The target is a bacterial lipocalin-like domain-containing protein.

Target sequence: MARVNILNEVSNGTSGEWKLCFQWCEYVYDDGSTENGYRFIWRKPDNTLQAARGQARIPSFEDMQELILLATRDGWLITVEKKLL

Starting minibinder sequence: SLLFLPKIVFSQVKKPKTLAEAEILREEIRYAEIVVVVLEDYLKQAEKELAEGGISPSTGLTKKVVKRYRRELKILLRKLKIAKKYLKEFEAAQ

Predicted starting complex, target first:
Amino acid sequence: MARVNILNEVSNGTSGEWKLCFQWCEYVYDDGSTENGYRFIWRKPDNTLQAARGQARIPSFEDMQELILLATRDGWLITVEKKLL
Amino acid sequence: SLLFLPKIVFSQVKKPKTLAEAEILREEIRYAEIVVVVLEDYLKQAEKELAEGGISPSTGLTKKVVKRYRRELKILLRKLKIAKKYLKEFEAAQ
Repeated sequence: MARVNILNEVSNGTSGEWKLCFQWCEYVYDDGSTENGYRFIWRKPDNTLQAARGQARIPSFEDMQELILLATRDGWLITVEKKLL
Repeated sequence: SLLFLPKIVFSQVKKPKTLAEAEILREEIRYAEIVVVVLEDYLKQAEKELAEGGISPSTGLTKKVVKRYRRELKILLRKLKIAKKYLKEFEAAQ
């Protein structure tokens, strides 16, 4: 079993609606090991996370690009750029 | 420096004619490479989940989405290659 710590997040949509989110996370495993990763996940109108059963369905490539742009402007996607090096 | 980028990378890939246009193209290339990394990771995980059978019966839509995004990735990679060529040619001509 893994706990997930959300380190950074951006979303599209408005308050009180379902929102697609793009997150930088830390996964903490039962043996104490950790790893970081990105995920797409839905938040319900009450802002709680939709139970995940794998990768979120992303409605369009435009939605994906919008979220990536928001994360880049937020400044935390720089970690991804360093990984590319 | 990414403040002026459009939501959609490389809607058209054009040869830069000025230093300002070349700088915009450079920023578009940088951003497109980020999109490629994120999209490749998304697809890798989605395809693994499909292969393991862990997605519900409604994943038929998920399979179609995965195929669509594979096509988008291929198009983006081709545009990225062209954009890098144009920037290299512009810089060589300076």

The structures described here and the effect of each mutation were computed, not measured.

## Variant 1: Ile8→Thr

Ile8→Thr left predicted binding about the same, so the starting design remained the running best. In the binder's N-terminal loop, isoleucine had rested against the target's Glu62. The smaller, polar threonine kept that contact and added the target's Gln65, with no clear benefit.

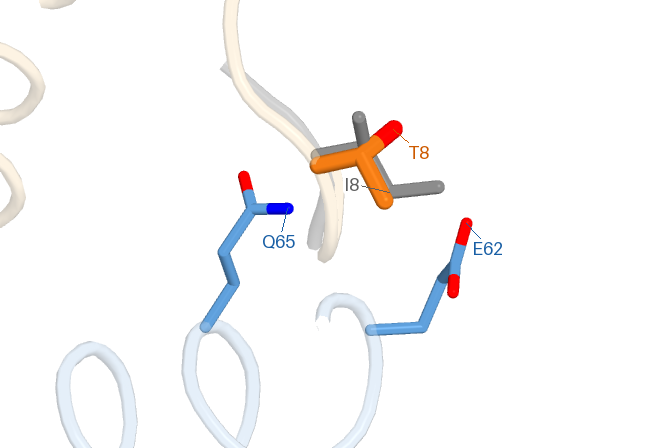
Ile8→Thr beside target Glu62 and Gln65, with the old side chain in gray, the new one in orange and target residues in blue. In every panel, a dashed line is a polar contact in that particular model; the text follows the consensus of the predictions, so the two can differ.

## Variant 2: Ala46→Tyr, Tyr69→Gly, Leu76→Ser

With Ala46→Tyr, Tyr69→Gly and Leu76→Ser, predicted binding was far weaker, and the binder could not be placed reliably on the target. Tyr69, in the binder's second helix, had hydrogen-bonded to the target backbone and lain against its Ile58, Ser60, Phe61 and Met64. The other two residues had only grazed the target. Losing the tyrosine was the likeliest cause, though it was not tested separately here.

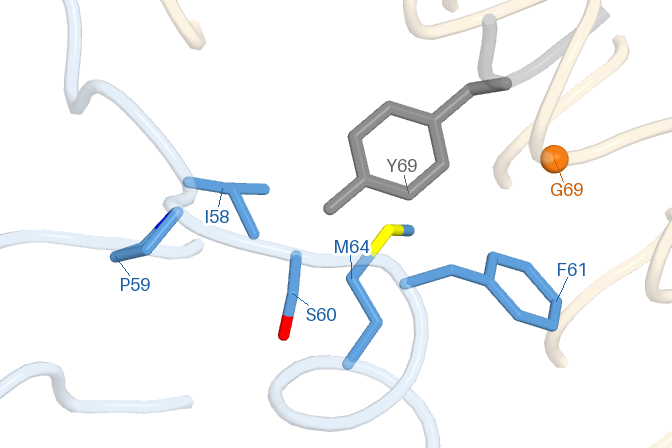
Tyr69→Gly with target Ile58, Pro59, Ser60, Phe61 and Met64.

## Variant 3: Lys7→Glu, Ile34→Pro, Arg68→Glu

The variant carrying Lys7→Glu, Ile34→Pro and Arg68→Glu was predicted to bind better and became the running best. Loop residue 7 gave up a salt bridge to target Glu66, and second-helix residue 68 lost a hydrogen bond to the backbone of target Pro59. In the first helix, Pro34 kept isoleucine's contact with target Leu77 but not with Glu81.

Those losses do not explain a gain, but the binder also shifted. Its N-terminal loop shed several contacts while bringing Leu5 against target Leu69 and Leu70, and its Tyr31 reached target Thr72. This seating may have suited the surface better, although no single mutation could be credited.

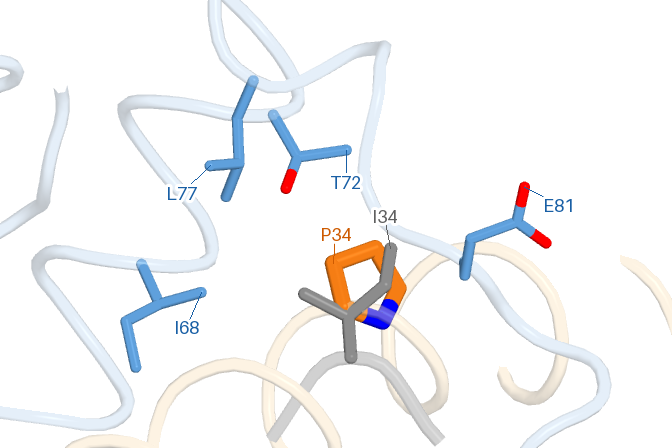
Ile34→Pro with target Ile68, Thr72, Leu77 and Glu81.

## Variant 4: Glu7→Tyr, Val36→Ile, Val38→Trp

Predicted binding was essentially unchanged by Glu7→Tyr, Val36→Ile and Val38→Trp, which were not kept. The binder's Val38 had faced a hydrophobic patch formed by target Phe22, Tyr38, Ile68 and Leu77. Tryptophan retained those neighbors and added Phe40, suggesting room for a larger nonpolar group. Binder Ile36 newly reached target Leu84 and Tyr7 skimmed the surface, but contacts lost by binder Leu5 and Pro34 may have offset the gains.

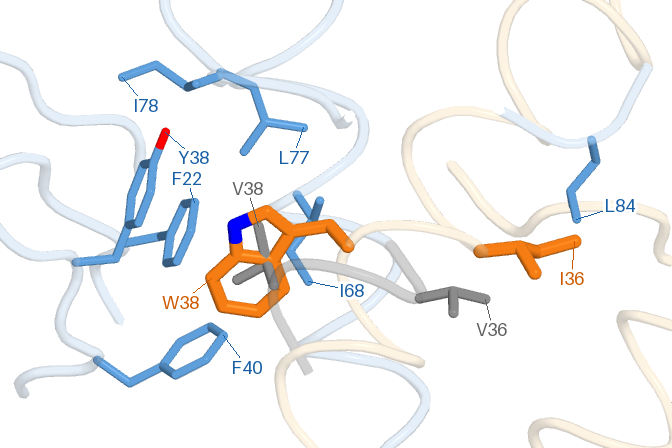
Val38→Trp and Val36→Ile among target residues including Phe22, Tyr38, Phe40, Ile68, Leu77 and Leu84.

## Variant 5: Val66→Ala

Val66→Ala improved predicted binding and joined the running best. Neither side chain at this second-helix position made lasting contact with the target, so the effect was probably indirect. A backbone-to-backbone hydrogen bond appeared between binder Pro57 and target Gly54, while binder Val38 lost touch with target Tyr38. Alanine is small and favors helices, and it may have helped the loop carrying Pro57 settle against the target.

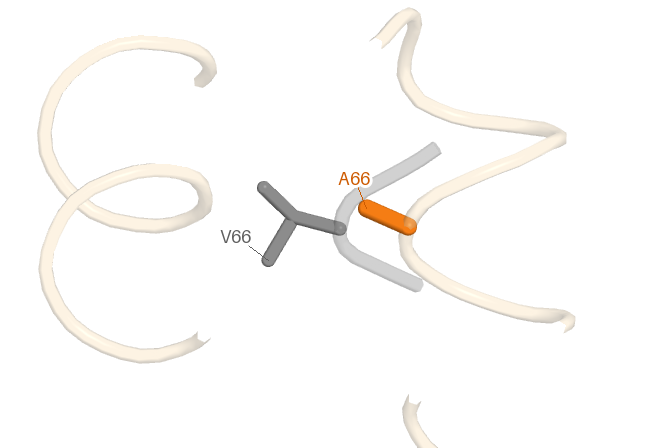
Val66→Ala, with no target residue near enough to be drawn.

## Variant 6: Val65→Gly

One position earlier in the helix, Val65→Gly made predicted binding much weaker. Valine had only brushed target Ile58, and losing so light a contact hardly explains the drop. However, the hydrogen bond from binder Pro57 to target Gly54 also vanished, as did the contact between binder Leu39 and target Phe40. Flexible glycine may have loosened the helix and the neighboring loop.

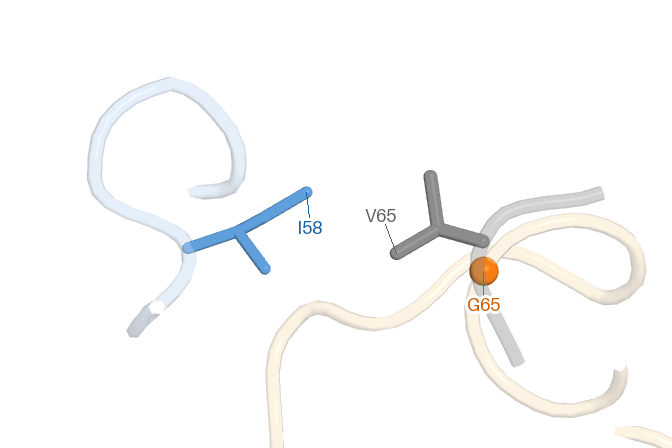
Val65→Gly beside target Ile58.

## Variant 7: Tyr31→Lys, Val38→Phe, Tyr69→Leu

Together, Tyr31→Lys, Val38→Phe and Tyr69→Leu sharply reduced predicted binding. Tyr31, in the binder's first helix, had spanned target Leu69, Thr72 and Arg73, whereas lysine reached only Leu69. At binder position 69, leucine lost the hydrogen bond to the backbone of target Pro59 and the contacts with Ser60 and Phe61, keeping just Met64. The binder shifted, and although its Phe38 touched more of the hydrophobic patch, removing the tyrosines plausibly outweighed that.

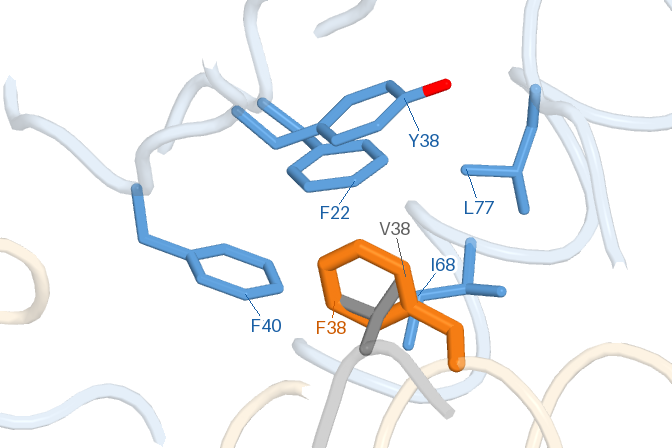
Val38→Phe with target Phe22, Tyr38, Phe40, Ile68 and Leu77.

## Variant 8: Val37→Lys

The Val37→Lys variant was predicted to bind about as well as the running best and was not adopted. This first-helix valine had touched target Val80 and Leu84, and lysine held on to Val80 alone. Its hydrocarbon stem could perhaps stand in for valine while the charged tip stayed in water.

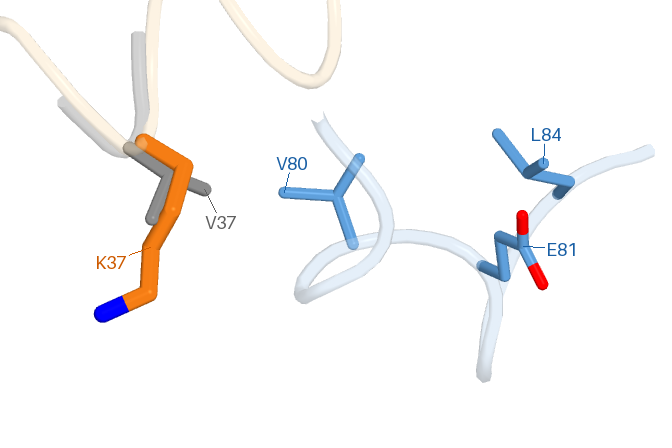
Val37→Lys near target Val80, Glu81 and Leu84.

## Variant 9: Leu39→Trp, Asp41→Trp, Tyr69→Leu

Predicted binding fell steeply with Leu39→Trp, Asp41→Trp and Tyr69→Leu, and no trustworthy bound arrangement emerged. In the binder's first helix, Leu39 had nestled among target Phe40, Phe61, Met64 and Ile68, while Asp41 had scarcely reached target Lys83. Tryptophan may have been too bulky at position 39, but the simultaneous loss of Tyr69 left the cause open.

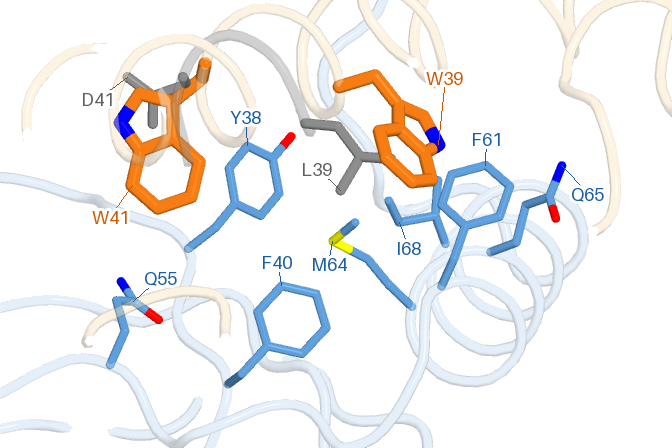
Leu39→Trp and Asp41→Trp with target residues including Phe40, Phe61, Met64 and Ile68.

## Variant 10: Val38→Met, Leu39→Tyr, Glu72→Phe

A binder with Val38→Met, Leu39→Tyr and Glu72→Phe was predicted to bind far worse, and its position on the target was uncertain. Its second-helix Glu72 had leaned on target Phe61, close to the like charge of target Glu62, so a neutral ring might have seemed helpful. But Val38 and Leu39, at the center of the binder's hydrophobic face, changed too. Crowding at position 39 was again a possible explanation.

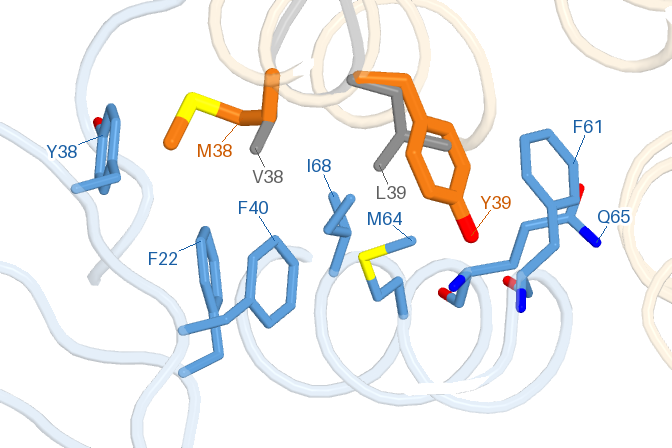
Val38→Met and Leu39→Tyr laid onto the earlier design's pose, near target Phe22, Phe40, Phe61, Met64 and Ile68.

## Variant 11: Leu2→Gly, Tyr31→Leu, Tyr69→Leu

Leu2→Gly, Tyr31→Leu and Tyr69→Leu greatly weakened predicted binding. The binder's Leu2 had only a faint contact with target Arg73 to lose. Leucine at position 31 kept target Leu69 but not Thr72 or Arg73. Leucine at position 69 still met target Phe61 and Met64, but lacked a hydroxyl to bond with Pro59, and the binder loop's hydrogen bond to target Gly54 disappeared as well. Hydrophobic contact alone seemed unable to replace one or both tyrosines.

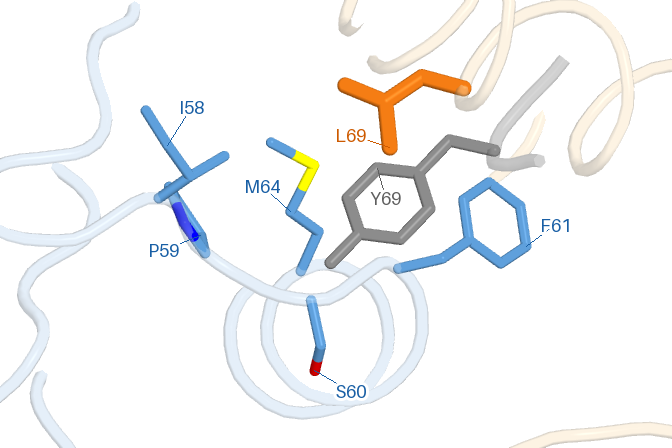
Tyr69→Leu with target Ile58, Pro59, Ser60, Phe61 and Met64.

## Variant 12: Glu40→His

Glu40→His made no appreciable difference to predicted binding, and the running best stood. The first-helix glutamate had no stable partner on the target. Histidine reached Leu85, the target's last residue, as did the binder's Leu77. Chain ends are often mobile, which may be why these extra contacts counted for little.

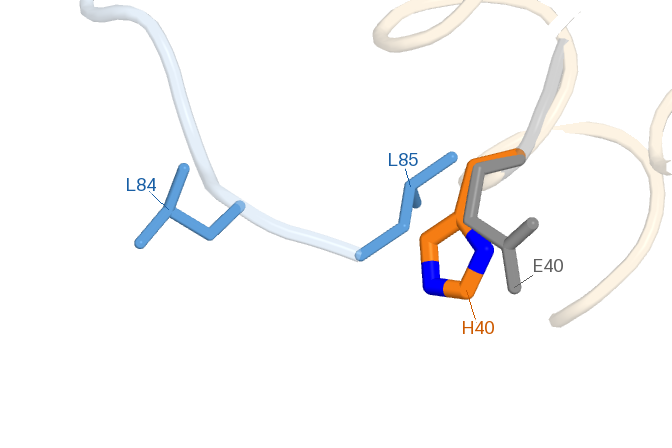
Glu40→His beside target Leu84 and Leu85.

## Variant 13: Pro34→Phe, Tyr42→Ile, Pro57→Leu

After Pro34→Phe, Tyr42→Ile and Pro57→Leu, predicted binding was much reduced. The binder moved, with its Phe34 keeping target Val80 but trading Leu77 for Thr72 and Leu84. Further along the first helix, Ile42 kept tyrosine's contact with target Phe40 but exchanged Met64 for Tyr38. In the binder's loop, Leu57 made only glancing contacts and no hydrogen bond to target Gly54. Any of these changes could have contributed.

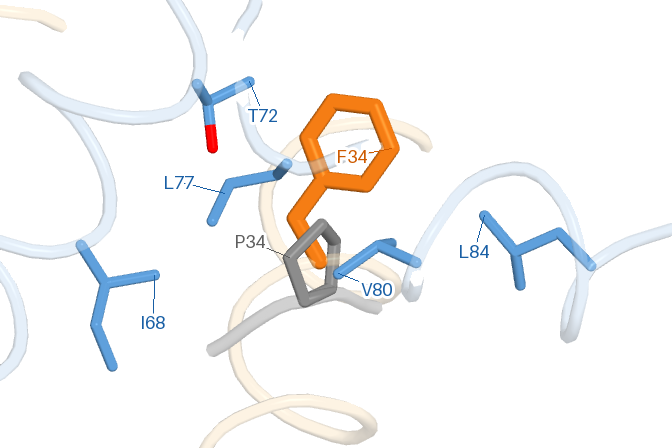
Pro34→Phe with target Ile68, Thr72, Leu77, Val80 and Leu84.

## Variant 14: Ser1→Asp, Val9→Ile, Tyr42→Ile

The combination of Ser1→Asp, Val9→Ile and Tyr42→Ile gave far weaker predicted binding and no dependable model of the complex. In the binder's N-terminal loop, Ser1 had hardly touched target Arg73, and Val9, which lay against target Leu69, changed only conservatively. Suspicion therefore fell on the loss of Tyr42, whose ring had bridged target Phe40 and Met64. That fitted variant 13, though neither variant isolated the mutation.

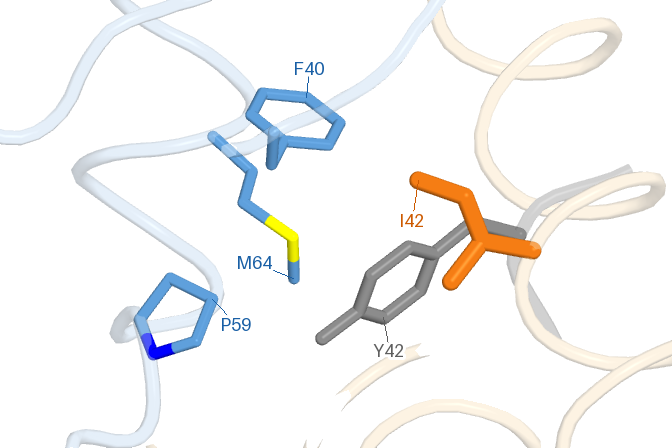
Tyr42→Ile laid onto the earlier design's pose, with target Phe40, Pro59 and Met64.

## Variant 15: Tyr69→Leu

On its own, Tyr69→Leu reduced predicted binding by a wide margin. Leucine still touched target Phe61 and Met64, but lost Ser60 and the hydrogen bond to the Pro59 backbone. Elsewhere, binder Pro57, Tyr31 and Leu73 parted from target Gly54, Arg73 and Phe61, respectively, while binder Leu76 picked up Phe61.

Tyrosine's ring and hydroxyl together probably helped hold the whole binder in register. This mutation could have been enough to sink variants 7, 9 and 11, so they said little about their other mutations.

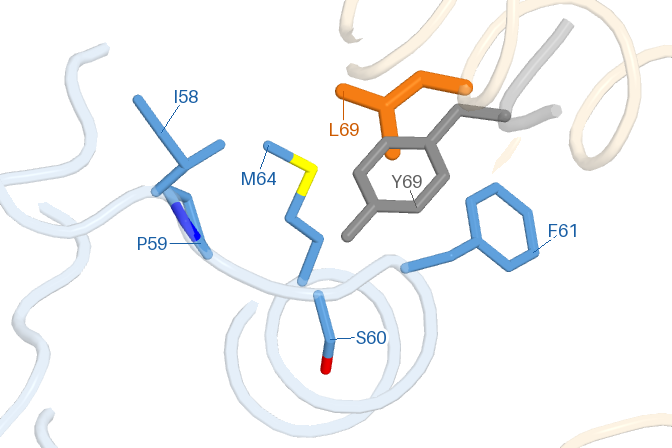
Tyr69→Leu beside target Ile58, Pro59, Ser60, Phe61 and Met64.

## Variant 16: Tyr31→Trp, Pro34→Tyr, Leu73→Lys

With Tyr31→Trp, Pro34→Tyr and Leu73→Lys, the design was predicted to bind much worse and found no well-defined placement. Binder Tyr31 had covered target Leu69, Thr72 and Arg73, and Pro34 had sat against target Leu77 and Val80. Larger side chains may not have fitted there. In the second helix, lysine also put a charge where leucine had met target Phe61, and these effects could not be separated.

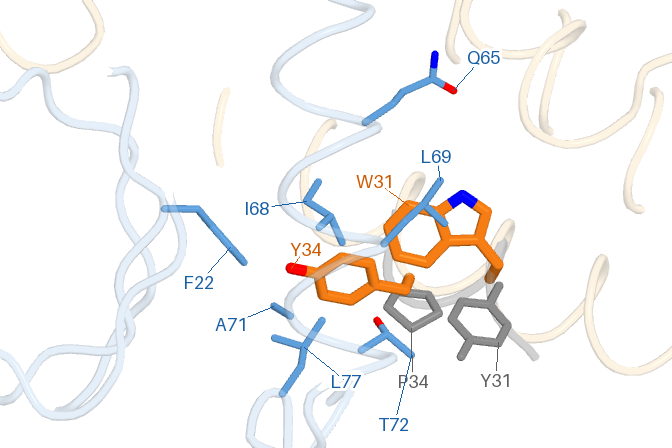
Tyr31→Trp and Pro34→Tyr laid onto the earlier design's pose, near target Ile68, Leu69, Thr72 and Leu77.

## Variant 17: Val37→Asp, Val38→Gln, Glu72→Tyr

Predicted binding was far weaker with Val37→Asp, Val38→Gln and Glu72→Tyr, and the complex was too uncertain to read. Binder Val38 had been tucked against target Phe22, Phe40 and Ile68, a poor setting for a polar glutamine. Aspartate at position 37 lacked the long stem that may have let lysine lie against target Val80. Both were plausible causes, though the tyrosine replacing Glu72 beside target Phe61 could also have mattered.

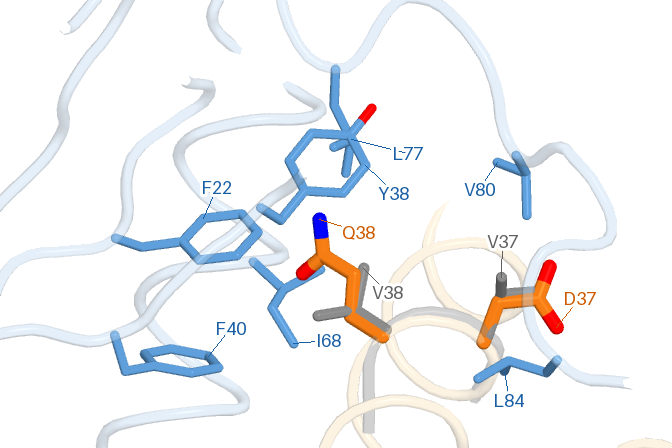
Val38→Gln and Val37→Asp laid onto the earlier design's pose, near target Phe22, Phe40, Ile68, Val80 and Leu84.

## What the predictions favor

The best design overall was variant 5, which carried Lys7→Glu, Ile34→Pro, Val66→Ala and Arg68→Glu and was predicted to bind far better than the starting design.

Final sequence: SLLFLPEIVFSQVKKPKTLAEAEILREEIRYAEPVVVVLEDYLKQAEKELAEGGISPSTGLTKKVAKEYRRELKILLRKLKIAKKYLKEFEAAQ

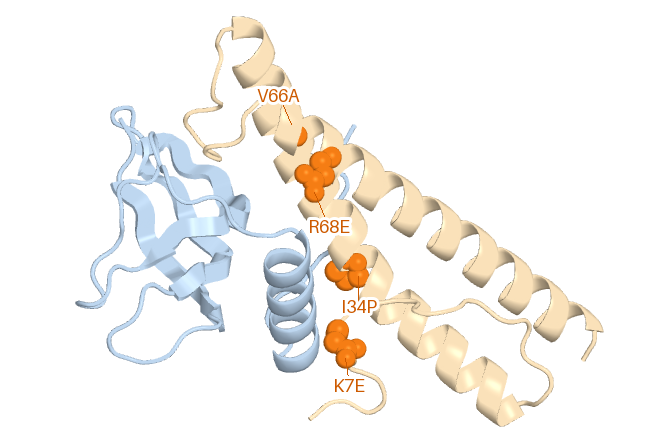
The final complex, with the target in pale blue, the binder in pale orange and the side chains that differ from the start as orange spheres.

The predictions favor a binder that lays a hydrophobic helical face across the target's Phe22, Phe40, Phe61, Met64 and Ile68. In the final design, binder Val35, Val38, Leu39 and Tyr42 formed that face, helped by Leu73. Binder Tyr31 covered target Leu69, Thr72 and Arg73, and binder Glu49 added a salt bridge to target Arg53. The clearest side-chain preference was for tyrosine at binder position 69, combining ring packing with a hydrogen bond to the target backbone. Alanine at 66 and valine at 65 were also favored, possibly because they supported the loop's backbone bond to target Gly54.

More tentatively, since the evidence came from combined mutations, the predictions favor tyrosines at binder positions 31 and 42, a compact residue at 34, leucine at 39 and a nonpolar residue at 38, where even tryptophan was tolerated. Positions 8, 37 and 40 each accepted a substitution without benefit. The changes to avoid are replacing Tyr69, putting glycine at 65 and, probably, forcing large rings into 34 or 39 or polar groups into the hydrophobic center.